# A helical minibinder against a Helicobacter type I restriction endonuclease

Target sequence, possibly one domain of the enzyme: MNSLCEITSSKRIFYSEYVEYGIPFYRSKEIIEFSKGNNPQNELFIDENKYNDIANKFGVPQANDILLTSVGTLGIPYLVPKDKKFYFKDGNLTWFKNFKNITSLFLFYWFKSPQGKEKLDSIAIGSTQQALTIAALKAVNIHLPHTDIIRILNEQLNGIQNKIENNTKQIQNLQAMRDMLLKAIFA

Starting binder: MTFEKLKEKLKEIYKKTNIEITEEELDSDATIFLIAVKEAGLDNDEEVFSDLDKAAEEYLASR

Predicted structure:
């Protein structure tokens, strides 16, 4: 894995730095909910100036980066969508960034594949609360599909992911409108 | 699309492009690709295979 991308963590955000409104700040809990097709409840936020400072000094997640749950409920990947500003909690999420080619989509689906899941289980440490270390992840040798042969499908898959995300938001807006209209009619 | 149909198509593509691949690697590629195609809702086998043929032709032309 180390030859495909950079594997790292976020910078720590202290509890005193959370705000009521701002840039979403995701934990493993939120990533797990996204993998189920749900919107998380009770999201955390950080101030936009704090986010911009982190972005300028260290970088923030970019489109096609991967976050992976790495403690407890481990091995759940999240493919970072286009045009989403967020930061995330250190410790339980591992960040895959700076992919050399368009391989992030195939690594994302490798994590979801039976062979990917089996490999992650084999390198996890601990008995009750399992963990994936960055060192162990860097050392994994994997075979991914040839990037030049399937690069066109990668562009199609990226477009479809953005369309699914937009449709989900539209459905939620229509449901909210329906609920408001029902209250007006029957209230 | 079935795993076997996709595997046969990928085998054809790698042979035509002179890309060496083991049987185990081919199984892995077909697995990853099939999951990606299904999750993206790309159900038209002919369109997927045509895109693979086009990409192979572009790959050969760029060499």
């Amino acid at each position: 894995m180390n030859s495909l991308c950079e594997i790292t963590s976020s910078k720590r955000i202290f509890y005193s730095e959370y705000v009521e409104y701002g840039i979403p700040f995701y934990r493993s809990k939120e990533i797990i909910e996204f993998s189920k097709g749900n919107n998380p409840q009770n999201e955390l936020f950080i101030d936009e100036n704090k986010y911009n400072d982190i972005a300028n000094k260290f970088g923030v997640p970019q489109a096609n980066d991967i976050l992976l749950t790495s403690v407890g409920t481990l091995g759940i990947p999240y493919l970072v969508p286009k045009d989403k500003k967020f930061y995330f909690k250190d410790g339980n999420l591992t960040w895959f960034k700076n992919f050399k080619n368009i391989t992030s989509l195939f690594l994302f689906y490798w994590f979801k594949s039976p062979q990917g899941k089996e490999k992650l289980d084999s390198i996890a440490i601990g008995s009750t609360q399992q963990a994936l270390t960055i060192a162990a992840l860097k050392a994994v040798n994997i075979h991914l599909p040839h990037t030049d042969i399937i690069r066109i499908l990668n562009e199609q898959l990226n477009g479809i992911q953005n369309k699914i995300e937009n449709n989900t938001k539209q459905i939620q807006n229509l449901q909210a409108m329906r609920d408001m209209l029902l209250k007006a009619i029957f209230a | 699309m079935t795993f076997e149909k996709l595997k046969e198509k990928l085998k054809e593509i790698y042979k035509k492009t002179n890309i060496e691949i083991t049987e185990e690697e081919l199984d892995s590629d077909a697995t990853i690709f099939l999951i990606a195609v299904k999750e993206a809702g790309l159900d038209n086998d002919e369109e997927v295979f045509s895109d693979l043929d086009k990409a192979a032709e572009e790959y050969l032309a760029s060499r």

The site is mostly helical. Binder helix 2 lies across target F106, Y109, W110, L153 and I160. Helix 1 and the following loop reach target H146 and I149, while helix 3 runs beside target D148, R151 and Q156. The binder has 63 residues, so every residue numbered above 100 is the target's.

All structures and outcomes here are computed predictions, with no affinity measurements behind them. Each variant is built on, and compared with, the working design, the best one so far.

## The first loop and the three helices

With I13L/I19Q/I21V, the binder is predicted to grip the target better. I19 rests against target H146 and I149, whereas Q19 hydrogen-bonds to H146, giving the polar ring a polar partner. L13 only grazes I149 and I152, and V21 has no lasting contact. Their separate effects are unresolved, and all three enter the working design.

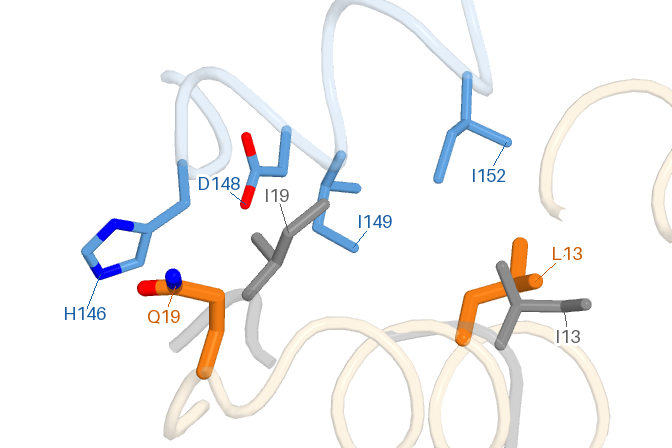
I19Q/I13L near target H146, D148, I149 and I152, with the old binder overlaid on the new pose, old side chains gray, new ones orange and target residues blue. Each close-up shows one of several predicted models, with close polar atoms joined by dashes; a bond that most other predictions lack is treated as absent in the text.

The takeaway for A55I/A56V/Y59N is that predicted binding deteriorates. I55 extends from target E155 to I152 and Q156, but V56 loosens against I152. N59 keeps I152 while losing the tyrosine's contact with R151 and hydrogen bond to D148. No single substitution can be blamed, and none is kept.

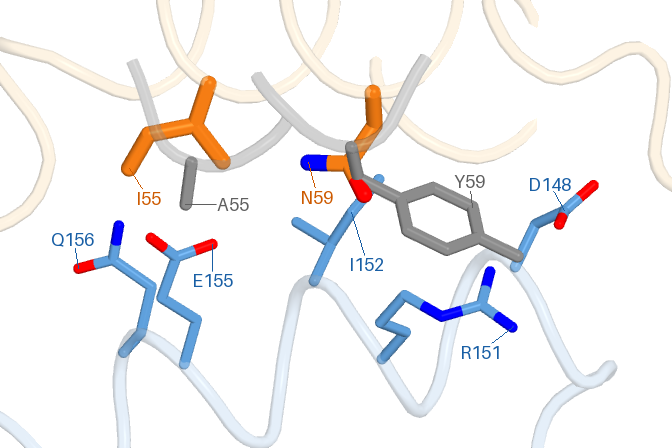
Y59N/A55I beside target D148, R151, I152, E155 and Q156.

Y14F/S28V/F33W makes the binder bind far worse in the prediction, with no reliable placement on the target. Valine cannot make the side-chain hydrogen bond from S28 to target Q115, and tryptophan may overfill the space F33 occupies among L153, Q156, L157 and I160.

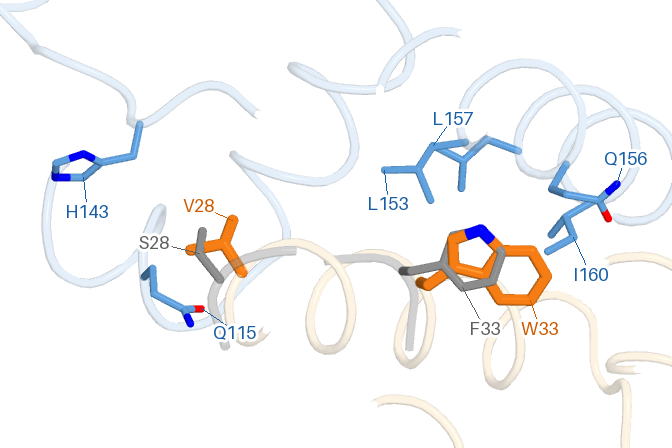
F33W/S28V with target Q115, H143, L153, Q156, L157 and I160.

According to the structural model, A55Y increases binding. Alanine meets only target E155, while tyrosine spans E155 and Q156, plausibly covering the carbon stems of these polar side chains. Elsewhere, binder L13 settles against I149 and I152, and the V48 backbone hydrogen-bonds to Q156. Y55 is carried forward.

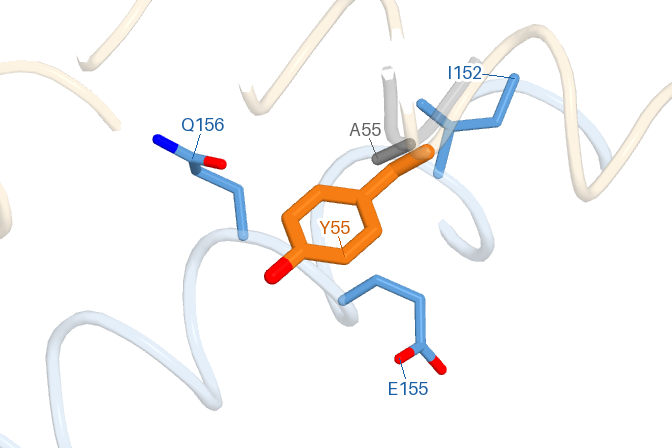
A55Y beside target I152, E155 and Q156.

With Q19I, the binder is expected to grip worse. The restored isoleucine touches target H146, D148 and I149 but cannot hydrogen-bond to H146, and the contacts just gained by L13 and V48 disappear. This isolated reversal suggests that the polar interaction is worth more here than broader packing. Q19 stays.

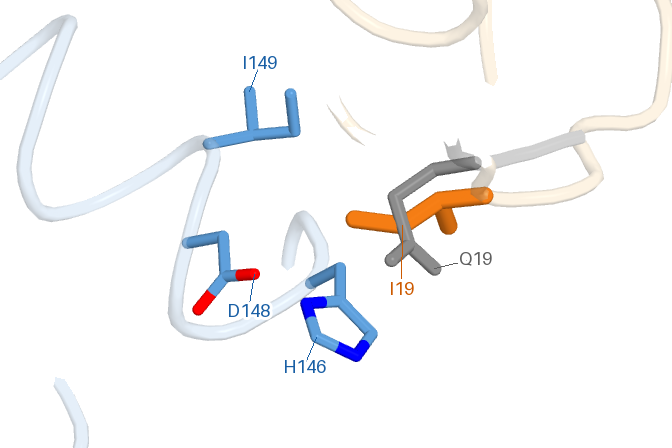
Q19I beside target H146, D148 and I149.

## The loops and their flanking positions

For D29Q/L42Y, the takeaway is that modelled binding improves. Q29 sheds a negative charge and still lies against target P145. Y42 retains leucine's contact with I160 and reaches K163, while nearby binder A40 gains K163 and a backbone hydrogen bond to N167. Either substitution could be responsible, and both join the working design.

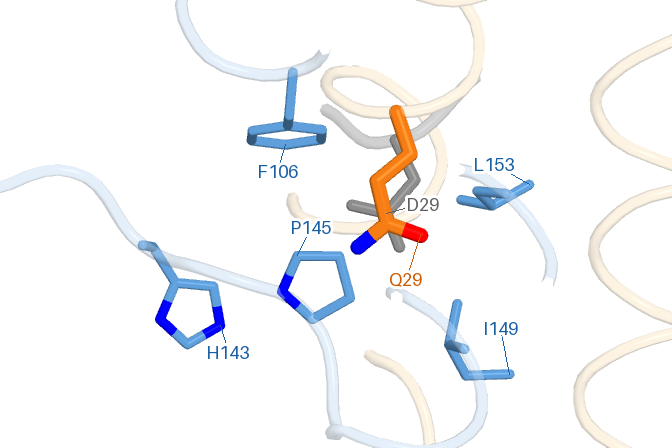
D29Q among target F106, H143, P145, I149 and L153.

V48H is predicted to make the binder bind far worse, leaving its position uncertain. V48 hydrogen-bonds to target Q156 through its backbone, which histidine could also do in principle. The larger, more polar ring may instead disrupt the packing that holds this backbone in place.

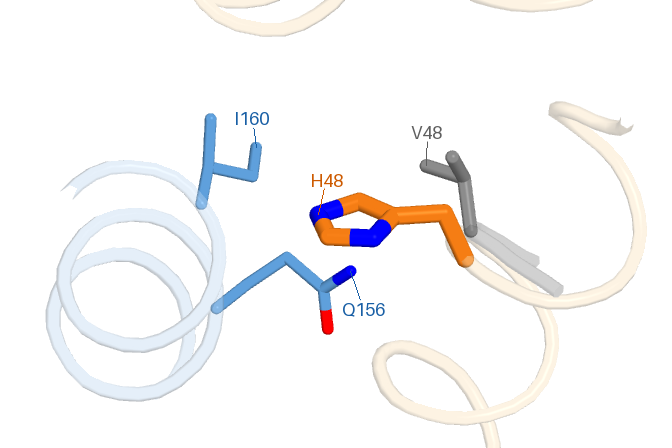
V48H near target Q156 and I160.

In the structural model, L13V/Q19I/Y42K/R63I sharply decreases binding, and no dependable complex emerges. It shortens L13, which touches target I149 and I152, removes the side chains that pair with H146 and D148, and puts a positive charge where Y42 meets K163. These costs may add up.

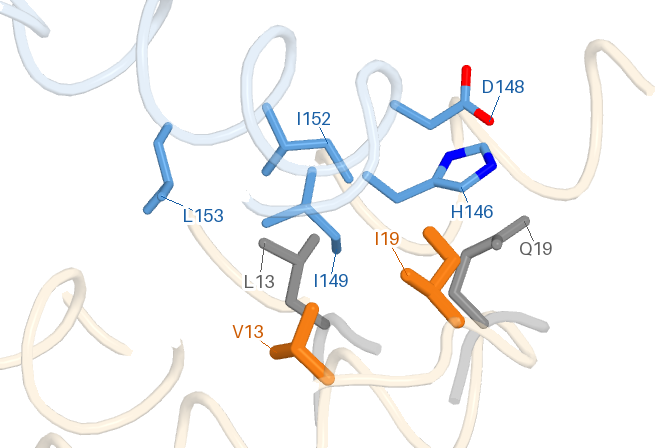
Q19I/L13V with target H146, D148, I149, I152 and L153.

With Q19N/Q29Y/D51L, the computed grip is far worse. The shorter N19 touches target I149 instead of hydrogen-bonding to H146, Y29 adds F106 to its P145 contact, and L51 merely brushes I160. Binder E39 and A40 lose I164 and K163 respectively, so the new bulk may shift helix 2.

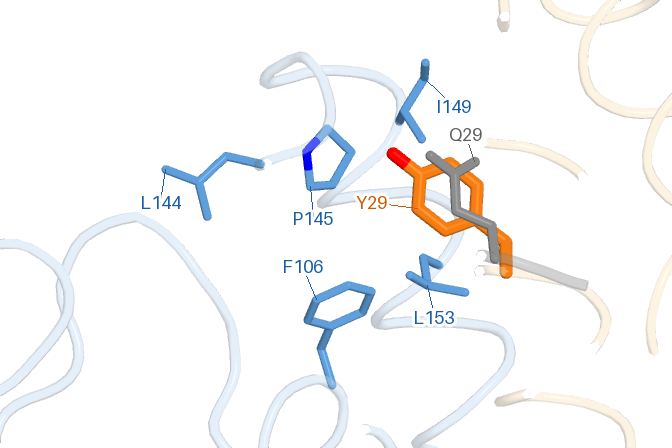
Q29Y among target F106, L144, P145, I149 and L153.

## Helix 3 and its neighbours

The takeaway for Y59G is that predicted binding holds steady. Glycine gives up the hydrogen bond to target D148 and close packing against R151 and I152, while binder I32 and F33 gain L157 and L153 respectively. The tyrosine's contacts appear dispensable or compensated. Without an improvement, the working design keeps Y59.

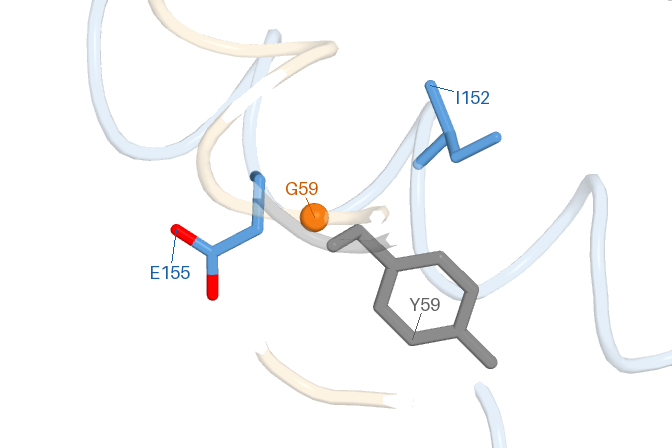
Y59G near target I152 and E155, with the old binder overlaid on the new pose.

Y14A/Q19F/E25G/Y55F makes the modelled binder bind far worse, without a trustworthy pose. It removes the ring lying on target I149 and the hydrogen-bond partners of H146 and H143. F55 lacks only a hydroxyl, so this variant says little about that smaller change.

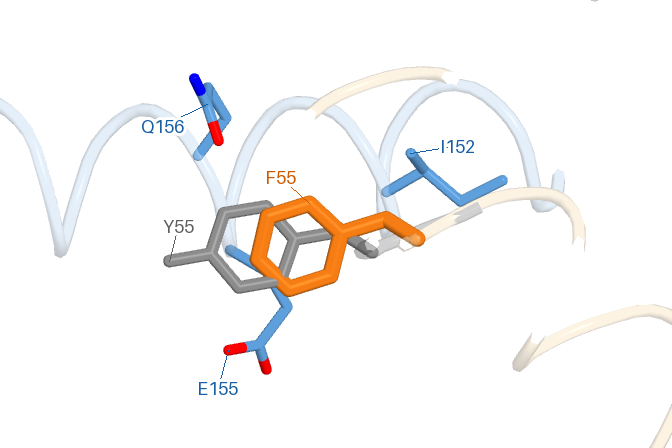
Y55F beside target I152, E155 and Q156.

According to the model, I35F/A36I/Y55K greatly decreases binding. F35 keeps target Y109 and S113 but loses K112, I36 adds L105 and F106, and K55 trades Q156 for I152 and a salt bridge to E155. Crowding at position 36 or loss of the Y55 ring may outweigh these additions.

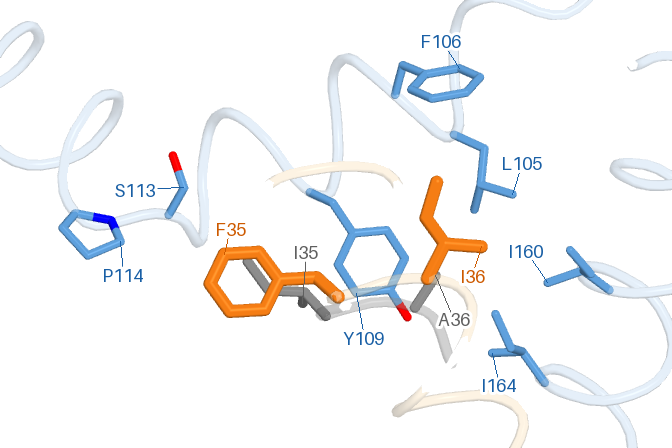
A36I/I35F with target L105, F106, Y109, S113 and I160.

With D51R/Y55A, the binder is predicted to grip far worse. R51, like aspartate, hardly reaches target Q156, and A55 touches I152 in place of E155 and Q156. Binder E58 now approaches the like-charged E155, and hydrogen bonds to H143 and H146 vanish. This fits the earlier benefit of Y55, although arginine may contribute.

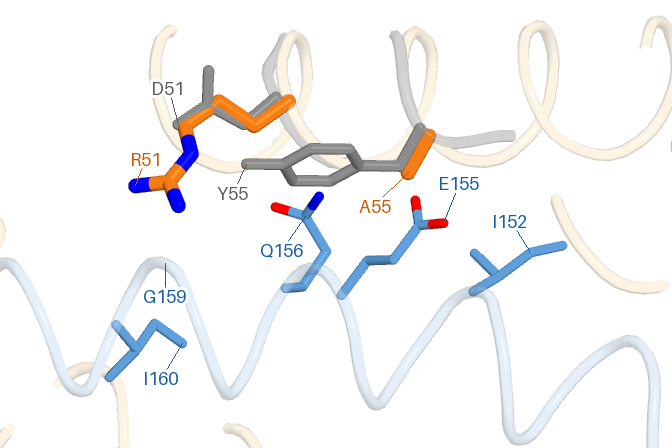
Y55A/D51R near target I152, E155, Q156, G159 and I160.

## Helix 2 and the second loop

For A40F/D51Q/R63K, the takeaway is that computed binding deteriorates badly, with no settled placement. A40 sits against target K163 and I164, its backbone hydrogen-bonded to N167, so a phenyl ring may not fit. D51 has little contact to lose, and K63 retains the charge with which R63 pairs to D148, but neither substitution can be cleared.

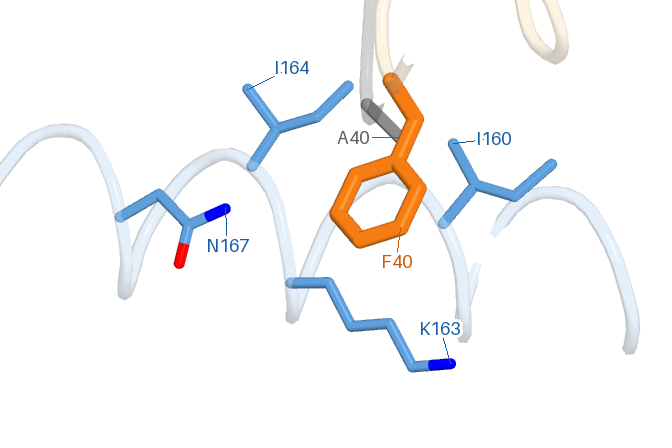
A40F among target I160, K163, I164 and N167.

Y42D is expected to make the binder bind worse. Aspartate forms a salt bridge with target K163 but surrenders the ring's packing against I160 and K163, and binder A40 also loses K163. Covering this surface seems more valuable than a charge pair that must compete with water. Y42 stays.

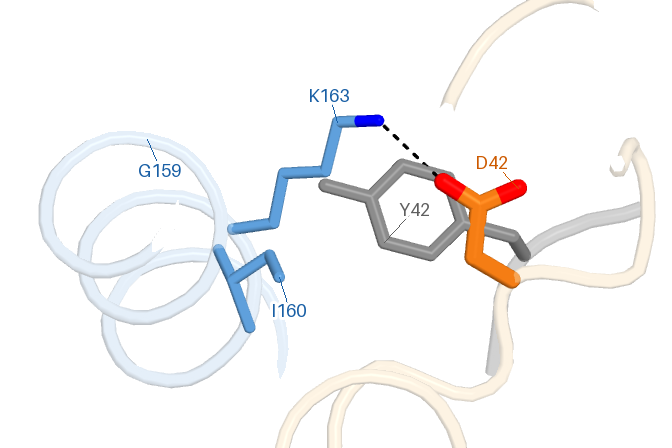
Y42D beside target G159, I160 and K163.

According to the structural model, T31P/I32T/I35F/D51N increases binding. P31 rests against target Q115, which threonine only skims, and T32 preserves contact with F106, Y109 and W110. F35 adds P114 to Y109, K112 and S113, a plausible fit because aromatic rings stack well on proline. N51 turns a faint contact with Q156 into a hydrogen bond. Binder Y14 also gains a hydrogen bond to the H146 backbone, while E25 leaves H143. All four are carried forward, with no individual credit.

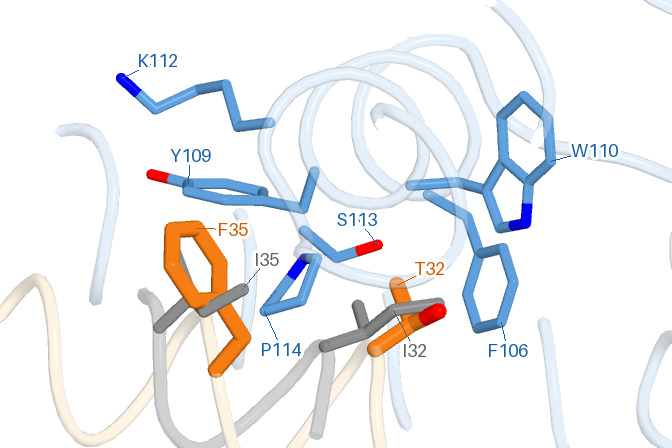
I32T/I35F against target F106, Y109, W110, K112, S113 and P114.

With Q19N/P31L/T32K/V37K, the predicted grip is far worse and the binder cannot be placed reliably. Lysines replace T32, which faces the target's aromatic cluster, and V37, which lies near I160. Burying charge there is probably costly, and shortening Q19 may again break its bond to H146.

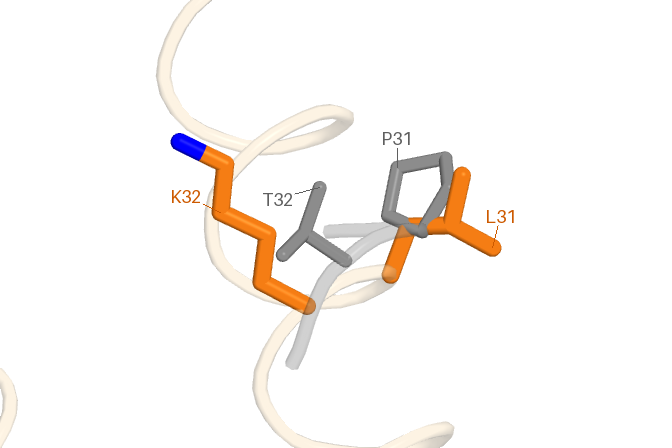
T32K/P31L, with the old binder overlaid on the new pose.

The takeaway for F33I/Y55A is that modelled binding deteriorates steeply. I33 keeps target L153 and L157 but exchanges Q156 for F106, and A55 retains only E155. Binder Y42 and V48 also lose Q156, suggesting that the cluster around it loosens as a whole. Neither substitution is kept.

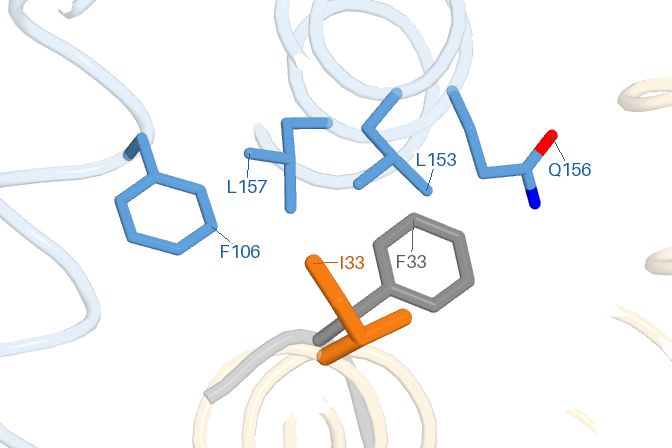
F33I among target F106, L153, Q156 and L157.

## The whole interface

The best design carries I13L/I19Q/I21V/D29Q/T31P/I32T/I35F/L42Y/D51N/A55Y. It is predicted to bind far better than the starting binder, with a confidently modelled interface.

Final binder: MTFEKLKEKLKELYKKTNQEVTEEELDSQAPTFLFAVKEAGYDNDEEVFSNLDKYAEEYLASR

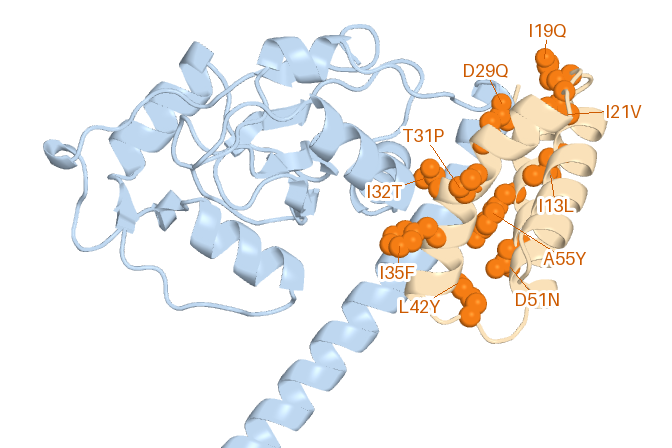
The final complex, with the target pale blue, the binder pale orange and side chains that differ from the start shown as orange spheres.

The predictions favor a binder that covers the target's hydrophobic surface and supplies neutral hydrogen-bond partners around it. Single substitutions give the clearest preferences: glutamine at binder position 19 for target H146, tyrosine at 55 across E155 and Q156, tyrosine over aspartate at 42 against I160 and K163, and valine over histidine at 48. Y59 appears to matter less than its contacts suggest.

Grouped substitutions support the rest more tentatively. On helix 2, they favor an uncharged residue at 32 against the aromatic cluster, phenylalanine at 33 over L153 and L157, and small side chains at 36 and 40, with Q29, P31 and F35 all accommodated. Target Q156 acts as a hub, packed by binder F33, V48, L52 and Y55 and hydrogen-bonded by Y42 and N51. The predictions argue against adding bulk where helix 2 lies close to the target, placing charge against hydrophobic patches, and trading the rings at 42 or 55 for salt bridges.